# Nanobody design against regulator of ribonuclease activity B

A lone tryptophan sits among acidic residues on a strand of the target, regulator of ribonuclease activity B from Pseudomonadota. Nothing was assayed: all structures and effects on binding were predicted by a model.

Target sequence: MNDDKQAIREINAVSSGDEVHVILHYLYVPSNEVANQISKDLKQRGFQVEERLGADCENWLVLAKHNAVPTEELIASVRQSLEEMMDSVGGEYDGWEAEMPDRDGNPPRLQ

Starting nanobody: EVQLVESGGGVVQPGGSLRLSCVASRITFGIHAMAWYRQTPGNQRDWLATINSSGRTNYADSVKGRFTVSRDNAKNTVYLQMNSLRPEDTALYYCRDDRSGYWGQGTLVTVSS

Here is the predicted structure of the unmutated complex.
Amino acid sequence: MNDDKQAIREINAVSSGDEVHVILHYLYVPSNEVANQISKDLKQRGFQVEERLGADCENWLVLAKHNAVPTEELIASVRQSLEEMMDSVGGEYDGWEAEMPDRDGNPPRLQ
Amino acid sequence: EVQLVESGGGVVQPGGSLRLSCVASRITFGIHAMAWYRQTPGNQRDWLATINSSGRTNYADSVKGRFTVSRDNAKNTVYLQMNSLRPEDTALYYCRDDRSGYWGQGTLVTVSS
């Protein structure tokens, strides 16, 4: 069962519950051209976007990031919008996650 | 920091089997795609298998029918079951997180008679 309510409960169990998180949404699309189109739209909507060939070496990942409190209302609204976007281009919305803070508030990343 | 830890490697005879594990420390490990790769000295990493968030799997032709990827979301663990192992399967095996592109440190598999 994919349950946004459950994911939100898990986040709230390890954070203060009202904190802003970096929220990451996973969008998979069938081509580089579609990935570029979707990325432009998402950036205009205020997301930070990363694009790369997905792990299956076939579909392209468009990873959309924004800062928000991951409430049930927010997540449901964004999911619906992104699922509609994916339906229109033959892509798939593959869920979301929120980053958990470390001692510096962000995990280190490989460069 | 997301850490990926591979384990289950070892020495095995041709025709043998091993099961590799990849454990992630983040609470949302199982909602995004994970992949297995391997690397021999002096070569680039080769893609082997992927499992996406819905459990759909894909395999490289070189391992299809012999290797199976699976996962247990409750344990934040992805597995690679390797059967009918051959000497050319000798390599350092890595898992990779599609979220950030992080690599684990690798687990060594040696297939020798």
């Amino acid at each position: 069962m994919n349950d946004d309510k459950q994911a939100i409960r898990e986040i709230n169990a390890v954070s203060s519950g009202d904190e802003v998180h970096v929220i990451l949404h996973y969008l998979y699309v069938p081509s580089n051209e579609v990935a570029n189109q979707i990325s432009k739209d998402l950036k205009q909507r205020g997301f930070q976007v990363e694009e790369r060939l997905g792990a299956d070496c076939e579909n392209w990942l468009v990873l959309a990031k924004h800062n928000a409190v991951p409430t049930e209302e927010l997540i449901a609204s964004v999911r619906q919008s992104l699922e509609e976007m994916m339906d229109s281009v033959g892509g798939e919305y593959d869920g979301w996650e929120a980053e958990m803070p470390d001692r510096d508030g962000n995990p280190p990343r490989l460069q | 920091e997301v850490q990926l830890v591979e384990s289950g490697g070892g020495v095995v005879q041709p025709g043998g089997s091993l099961r590799l594990s990849c454990v992630a420390s983040r609470i949302t490990f199982g909602i995004h795609a994970m992949a297995w790769y391997r690397q021999t000295p002096g070569n680039q990493r080769d893609w082997l298998a992927t499992i996406n968030s819905s459990g759909r799997t894909n395999y490289a032709d070189s391992v299809k029918g012999r290797f199976t990827v699976s996962r247990d979301n409750a344990k934040n663990t992805v597995y690679l079951q390797m059967n009918s192992l051959r000497p050319e399967d000798t390599a350092l095996y890595y898992c990779r997180d599609d979220r950030s592109g992080y690599w684990g440190q690798g687990t060594l598999v040696t297939v020798s008679s």

Numbering is sequential along each chain, not by an antibody scheme. Initially, the binder's Thr28, His32 and Arg99 met target Glu97, its Ser53 hydrogen-bonded to target Asp94, and its Asp98 to target Tyr28. Each step changed the binder and was compared with the best design so far.

## Step 1: Arg26→Ser and Tyr102→Trp

The interaction with the target was predicted to suffer from this pair. Neither original residue, in CDR1 and CDR3 respectively, had a steady target contact, yet the variant could not be placed confidently. Both changes were dropped.

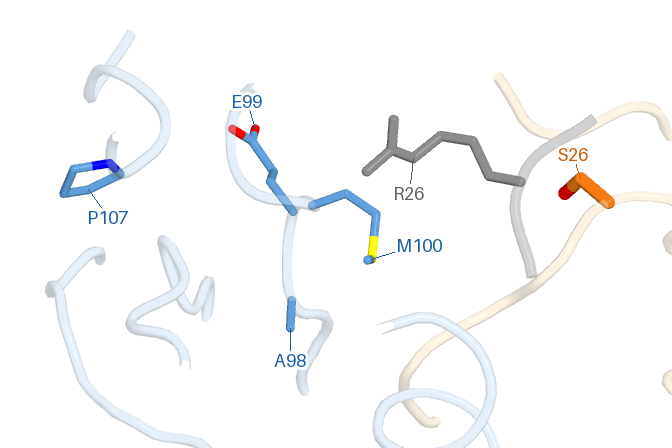
Arg26→Ser near target Glu99 and Met100, with the old side chain gray, the new one orange and target residues blue. Here and below, any dashes link polar atoms that lie close in one sampled model; the discussion ignores those that don't recur across predictions.

## Step 2: Arg26→Ser

With Arg26→Ser alone, the binder's predicted hold was weaker. Its placement was again uncertain, so this change sufficed to do harm, although no lost contact explained why.

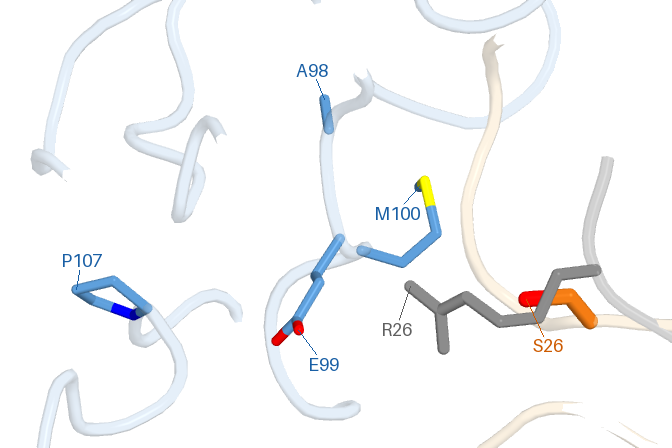
Arg26→Ser near target Ala98, Glu99 and Met100.

## Step 3: Asp98→Arg

The Asp98→Arg variant may well bind less tightly than the best design so far, the model suggested. In CDR3, Asp98 had hydrogen-bonded to target Tyr28 and the backbone of target Ala55. Arginine gave no reliable pose, perhaps because it cannot accept hydrogen bonds as a carboxylate does.

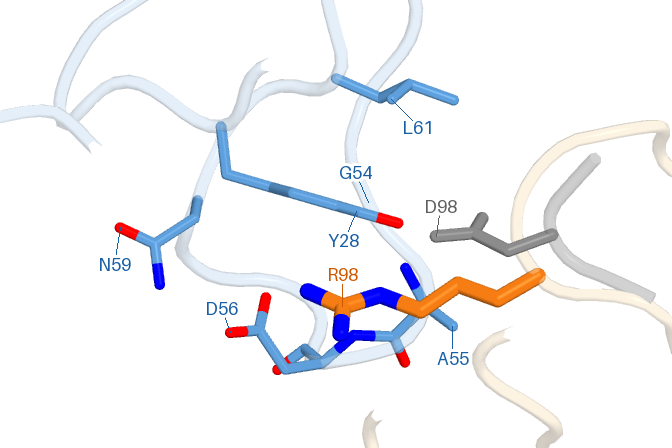
Asp98→Arg laid onto the earlier pose, by target Tyr28 and Ala55.

## Step 4: Asn52→Arg

The modelled interaction benefited from Asn52→Arg, and the change was kept. This CDR2 asparagine had made no steady contact. Arginine packed against target Tyr28 and Asp94 and formed salt bridges with target Asp56 and Glu92. A long, positive side chain probably reached acidic partners that asparagine could not.

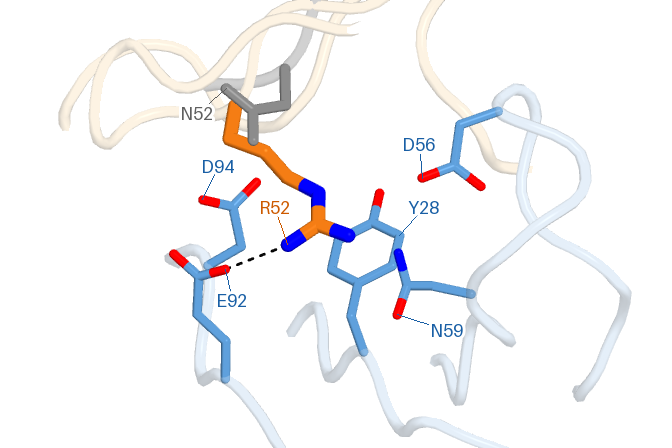
Asn52→Arg among target Tyr28, Asp56, Glu92 and Asp94.

## Step 5: Arg26→Asn

In the Arg26→Asn variant, the predicted hold was weaker. Like serine, asparagine left the pose uncertain. Both removed a positive charge, which may have mattered near an acidic target even without steady contact.

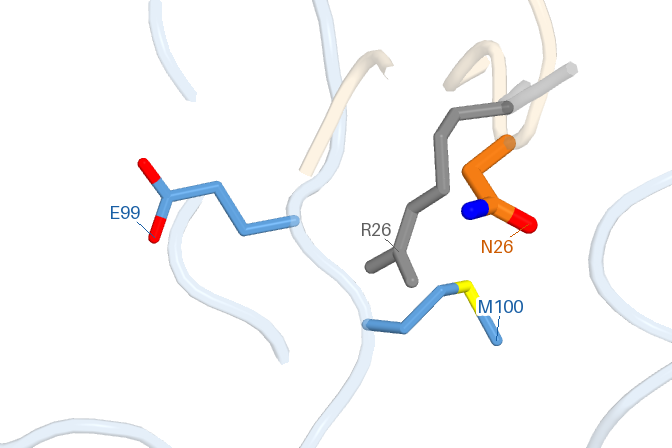
Arg26→Asn laid onto the earlier pose, near target Glu99 and Met100.

## Step 6: Phe29→Ile

The model indicated that Phe29→Ile may well tighten binding, and it was carried forward. In CDR1, phenylalanine had lain against target Gly95 and Trp96. Isoleucine instead packed on target Glu10, Ile11 and Met100, with a main-chain hydrogen bond to target Ala98. Binder Arg26 also gained a salt bridge to target Glu10. The smaller, branched side chain apparently let the loop settle between helix and strand.

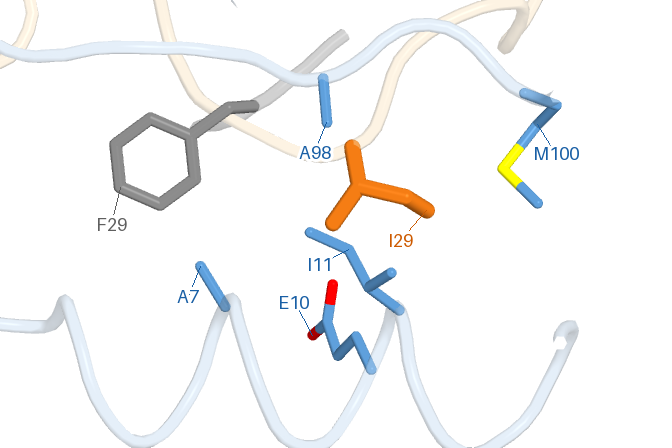
Phe29→Ile, with the old binder laid onto the new pose, by target Glu10, Ile11 and Met100.

## Step 7: Ile31→Met

The computed interaction suffered with Ile31→Met. This CDR1 isoleucine had only grazed target Asp94, Trp96 and Glu97, and methionine grazed just Trp96. Such faint contacts explained little, though losing a branched side chain may have loosened the loop.

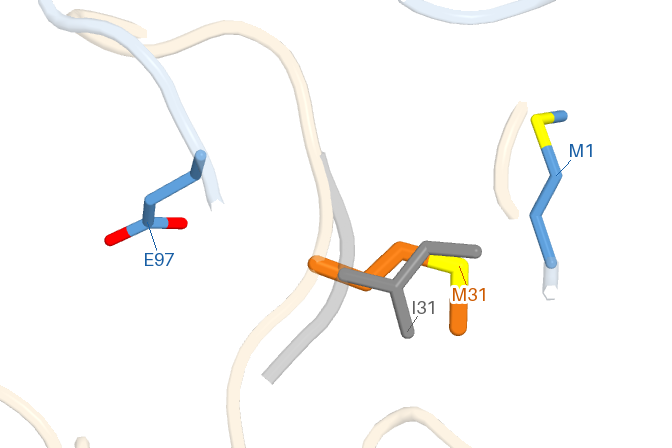
Ile31→Met near target Met1 and Glu97.

## Step 8: Gly30→Ala and Arg56→Lys

With this pair, the predicted hold was far weaker. In CDR2, lysine kept arginine's salt bridge to target Glu92. In CDR1, alanine packed on target Glu97, which glycine had merely brushed, while binder Thr28 lost its contacts there. Crowding was plausible, but neither change was tested separately.

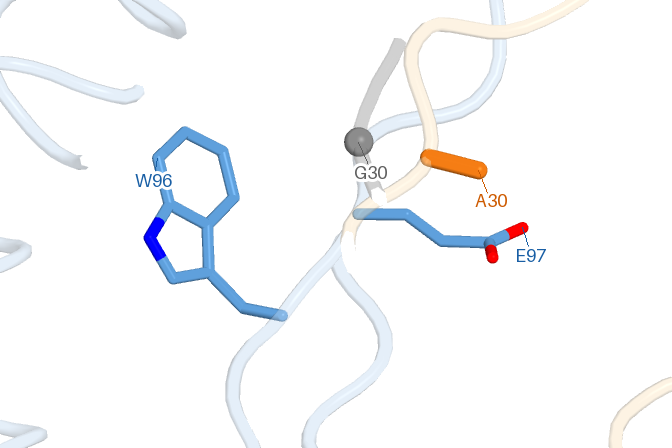
Gly30→Ala beside target Trp96 and Glu97.

## Step 9: Thr28→Ser

By prediction, the Thr28→Ser variant may well bind far less tightly than the best design so far. This CDR1 threonine had hydrogen-bonded to target Glu97 and packed along Glu97, Ala98 and Glu99. Serine retained a hydroxyl but gave no dependable pose, suggesting that threonine's methyl group supplied packing or shaped the loop.

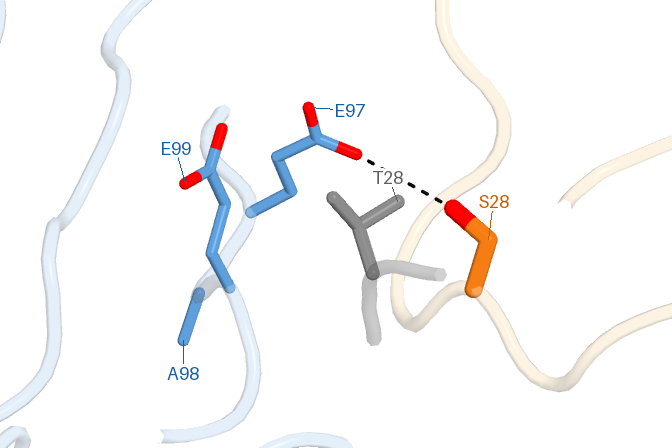
Thr28→Ser along target Glu97, Ala98 and Glu99.

## Step 10: Asp98→Leu

The predicted interaction suffered greatly from Asp98→Leu, and the binder could not be placed with confidence. Leucine's side chain cannot reproduce aspartate's hydrogen bonds to target Tyr28 and Ala55. Together with the arginine result, this pointed to a need for a short acceptor.

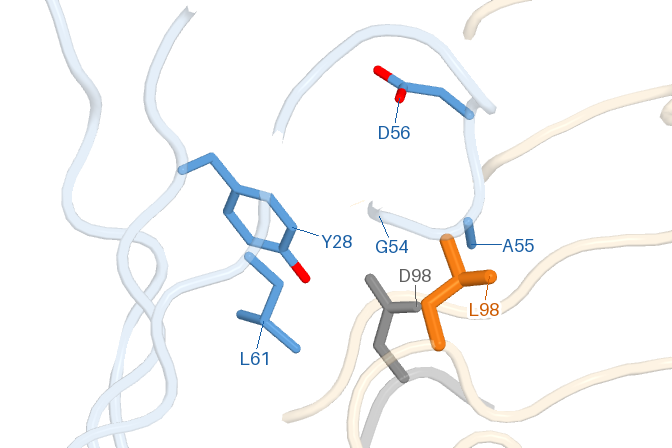
Asp98→Leu laid onto the earlier pose, by target Tyr28, Ala55 and Leu61.

## Step 11: Ile31→Arg

In the Ile31→Arg variant, the modelled hold was far weaker. Isoleucine's light contacts gave way to an uncertain pose, despite acidic target residues nearby. Like methionine, arginine is long and flexible, and it may have supported the loop poorly.

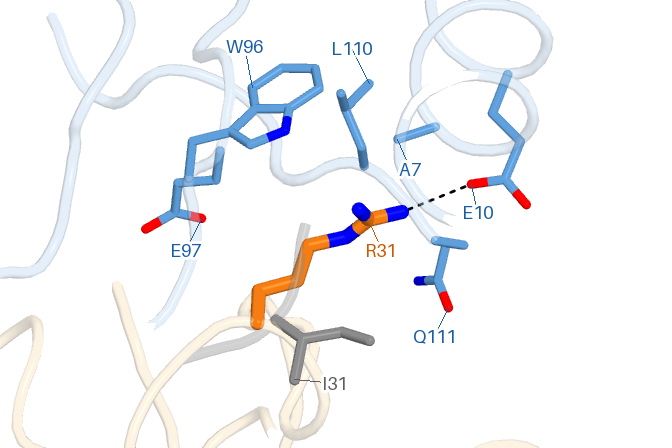
Ile31→Arg near target Glu10, Trp96 and Glu97.

## Step 12: Ile29→Tyr

The Ile29→Tyr variant was expected to bind less tightly than the best design so far. Tyrosine kept the main-chain bond to target Ala98 but traded packing on target Glu10, Ile11 and Met100 for Ala7. As with phenylalanine, an aromatic ring seemed a poorer fit than isoleucine.

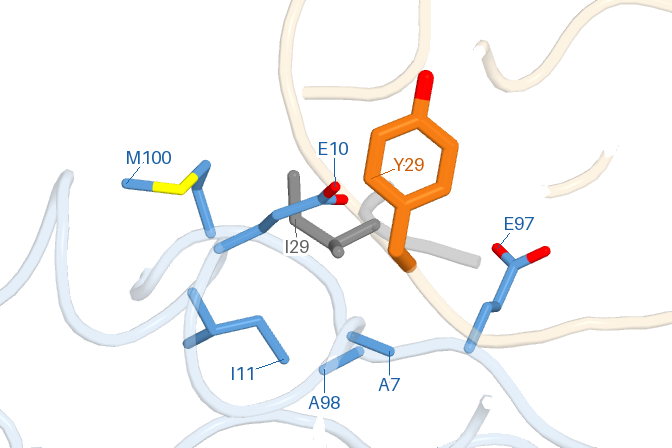
Ile29→Tyr among target Ala7, Glu10, Ile11 and Met100.

## Step 13: Ser53→Thr

The computed interaction suffered badly with Ser53→Thr. In CDR2, serine had hydrogen-bonded to both the side chain and backbone of target Asp94. Threonine kept most contacts but lost the bond to that backbone, perhaps because its added bulk misdirected the hydroxyl.

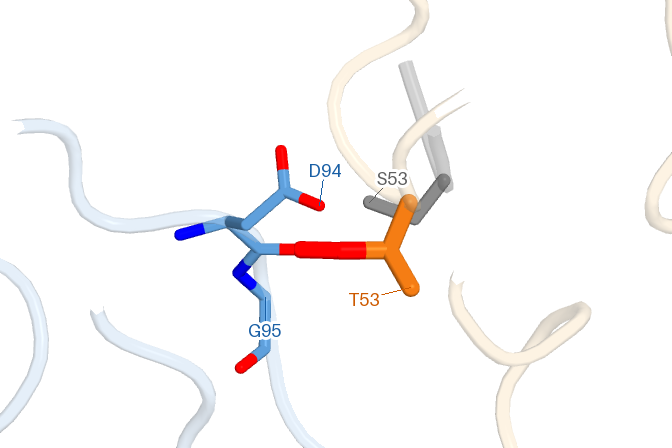
Ser53→Thr beside target Asp94 and Gly95.

## Step 14: Ala33→Gly

With Ala33→Gly, the predicted hold was stronger, and the change was kept. This CDR1 alanine had scarcely met target Tyr28 and Asp94, whereas glycine's backbone hydrogen-bonded to Asp94. Binder Ile31 gained a main-chain bond to target Trp96, although binder Arg26 lost its salt bridge. Removing the methyl group probably let the loop lie closer to the strand.

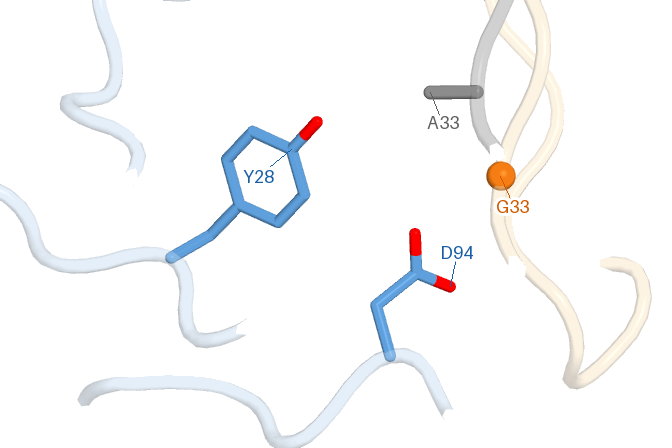
Ala33→Gly beside target Tyr28 and Asp94.

## Step 15: Ala35→Ile

Taken alone, Ala35→Ile may well leave binding about as tight as before, according to the model. At the end of CDR1, isoleucine packed on target Ala55, which alanine had only skimmed. The extra contact brought no clear gain, and the change was not kept.

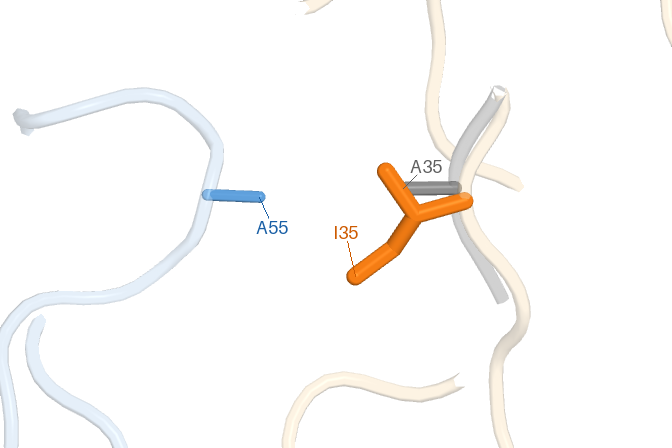
Ala35→Ile beside target Ala55.

## Step 16: His32→Glu

The predicted interaction suffered heavily from His32→Glu. Both side chains packed on target Tyr26 and Glu97 from CDR1, but glutamate replaced histidine's hydrogen bond to Glu97 with a close approach of negative charges. Repulsion was the likely cost.

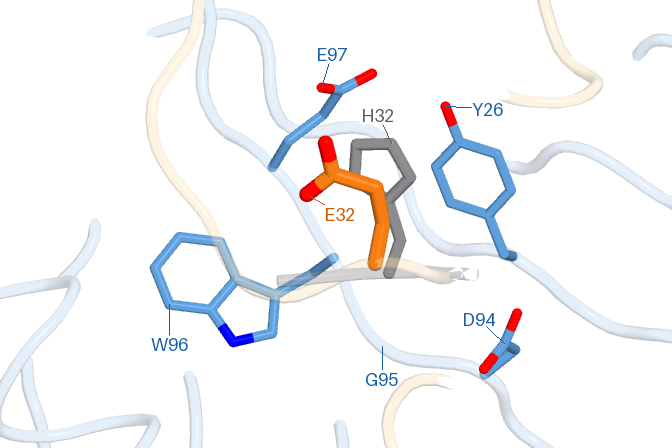
His32→Glu by target Tyr26 and Glu97.

## Step 17: Ser53→Tyr

In the Ser53→Tyr variant, the modelled hold was much weaker. Tyrosine reached target Asp3 and Arg79 but lost serine's side-chain hydrogen bonds to target Asp94. As with threonine, a larger residue seemed unable to preserve that close polar fit.

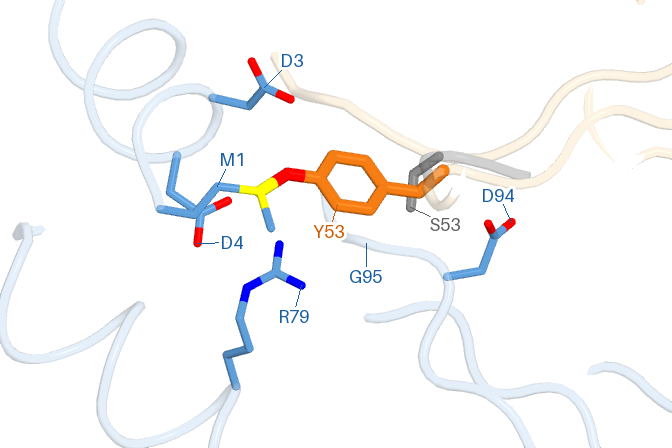
Ser53→Tyr among target Asp3, Arg79 and Asp94.

## Step 18: Ala35→Ile and Asp97→Gly

Together, these changes may well tighten binding, the model suggested, and both were kept. Isoleucine again packed on target Ala55. In CDR3, binder Asp97 had sat near the like-charged target Glu97, while glycine made no steady contact. Since Ala35→Ile alone had been neutral, relief of repulsion probably helped, though Asp97→Gly was never tested alone.

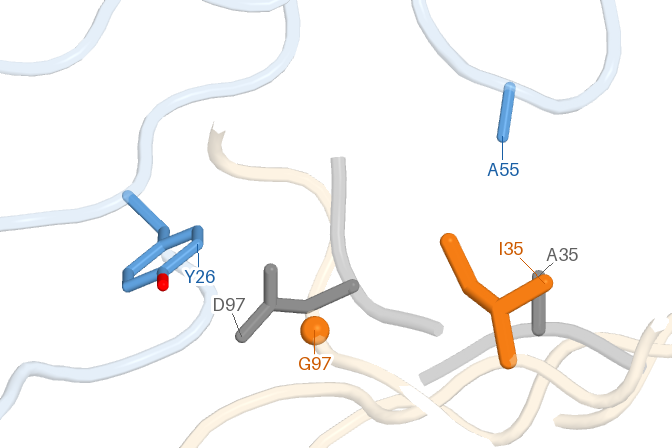
Ala35→Ile and Asp97→Gly near target Tyr26 and Ala55.

## Step 19: Tyr102→Met

The predicted interaction was essentially unaffected by Tyr102→Met. Neither side chain touched the target steadily from this CDR3 position, and the change was not kept.

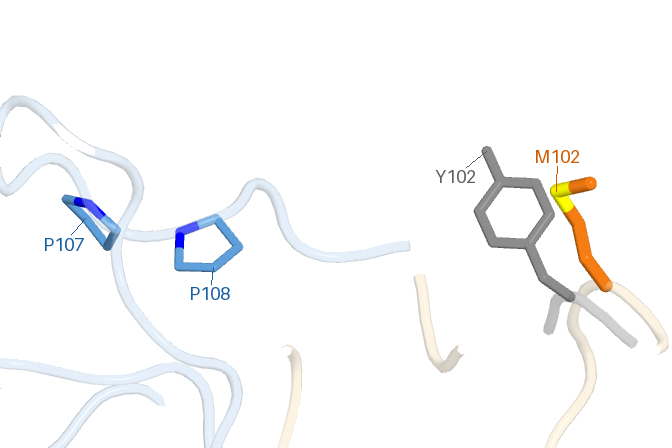
Tyr102→Met near target Pro107 and Pro108.

## The resulting design

The best design overall came from step 18 and carried Phe29→Ile, Ala33→Gly, Ala35→Ile, Asn52→Arg and Asp97→Gly. It had a confidently modelled interface and was predicted to bind far better than the starting nanobody.

Final sequence: EVQLVESGGGVVQPGGSLRLSCVASRITIGIHGMIWYRQTPGNQRDWLATIRSSGRTNYADSVKGRFTVSRDNAKNTVYLQMNSLRPEDTALYYCRGDRSGYWGQGTLVTVSS

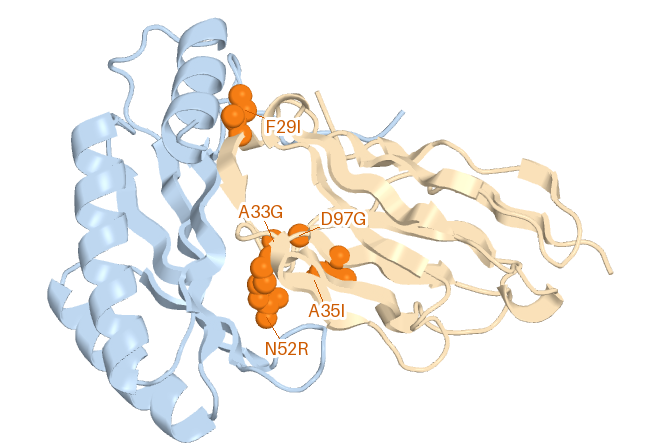
The final complex, with the target pale blue, the binder pale orange and changed side chains as orange spheres.

## What this target wants from a binder

The predictions favored a CDR1 lying close along the target strand around Trp96. That meant threonine at binder position 28, compact, branched isoleucines at 29 and 31, a hydrogen-bonding histidine at 32 and glycine at 33.

They also favored well-placed charges: binder Arg52 against target Asp56 and Glu92, with binder Arg99 retained against target Glu97 and Glu99. Short polar side chains suited binder position 53, with serine meeting target Asp94, and position 98, with aspartate meeting target Tyr28.

The predictions disfavored negative charge near target Glu97, aromatic rings at binder position 29, long side chains at 31, added bulk at 53 and replacement of binder Asp98. Binder Arg26 also appeared worth keeping, although it had no steady contact in the final complex.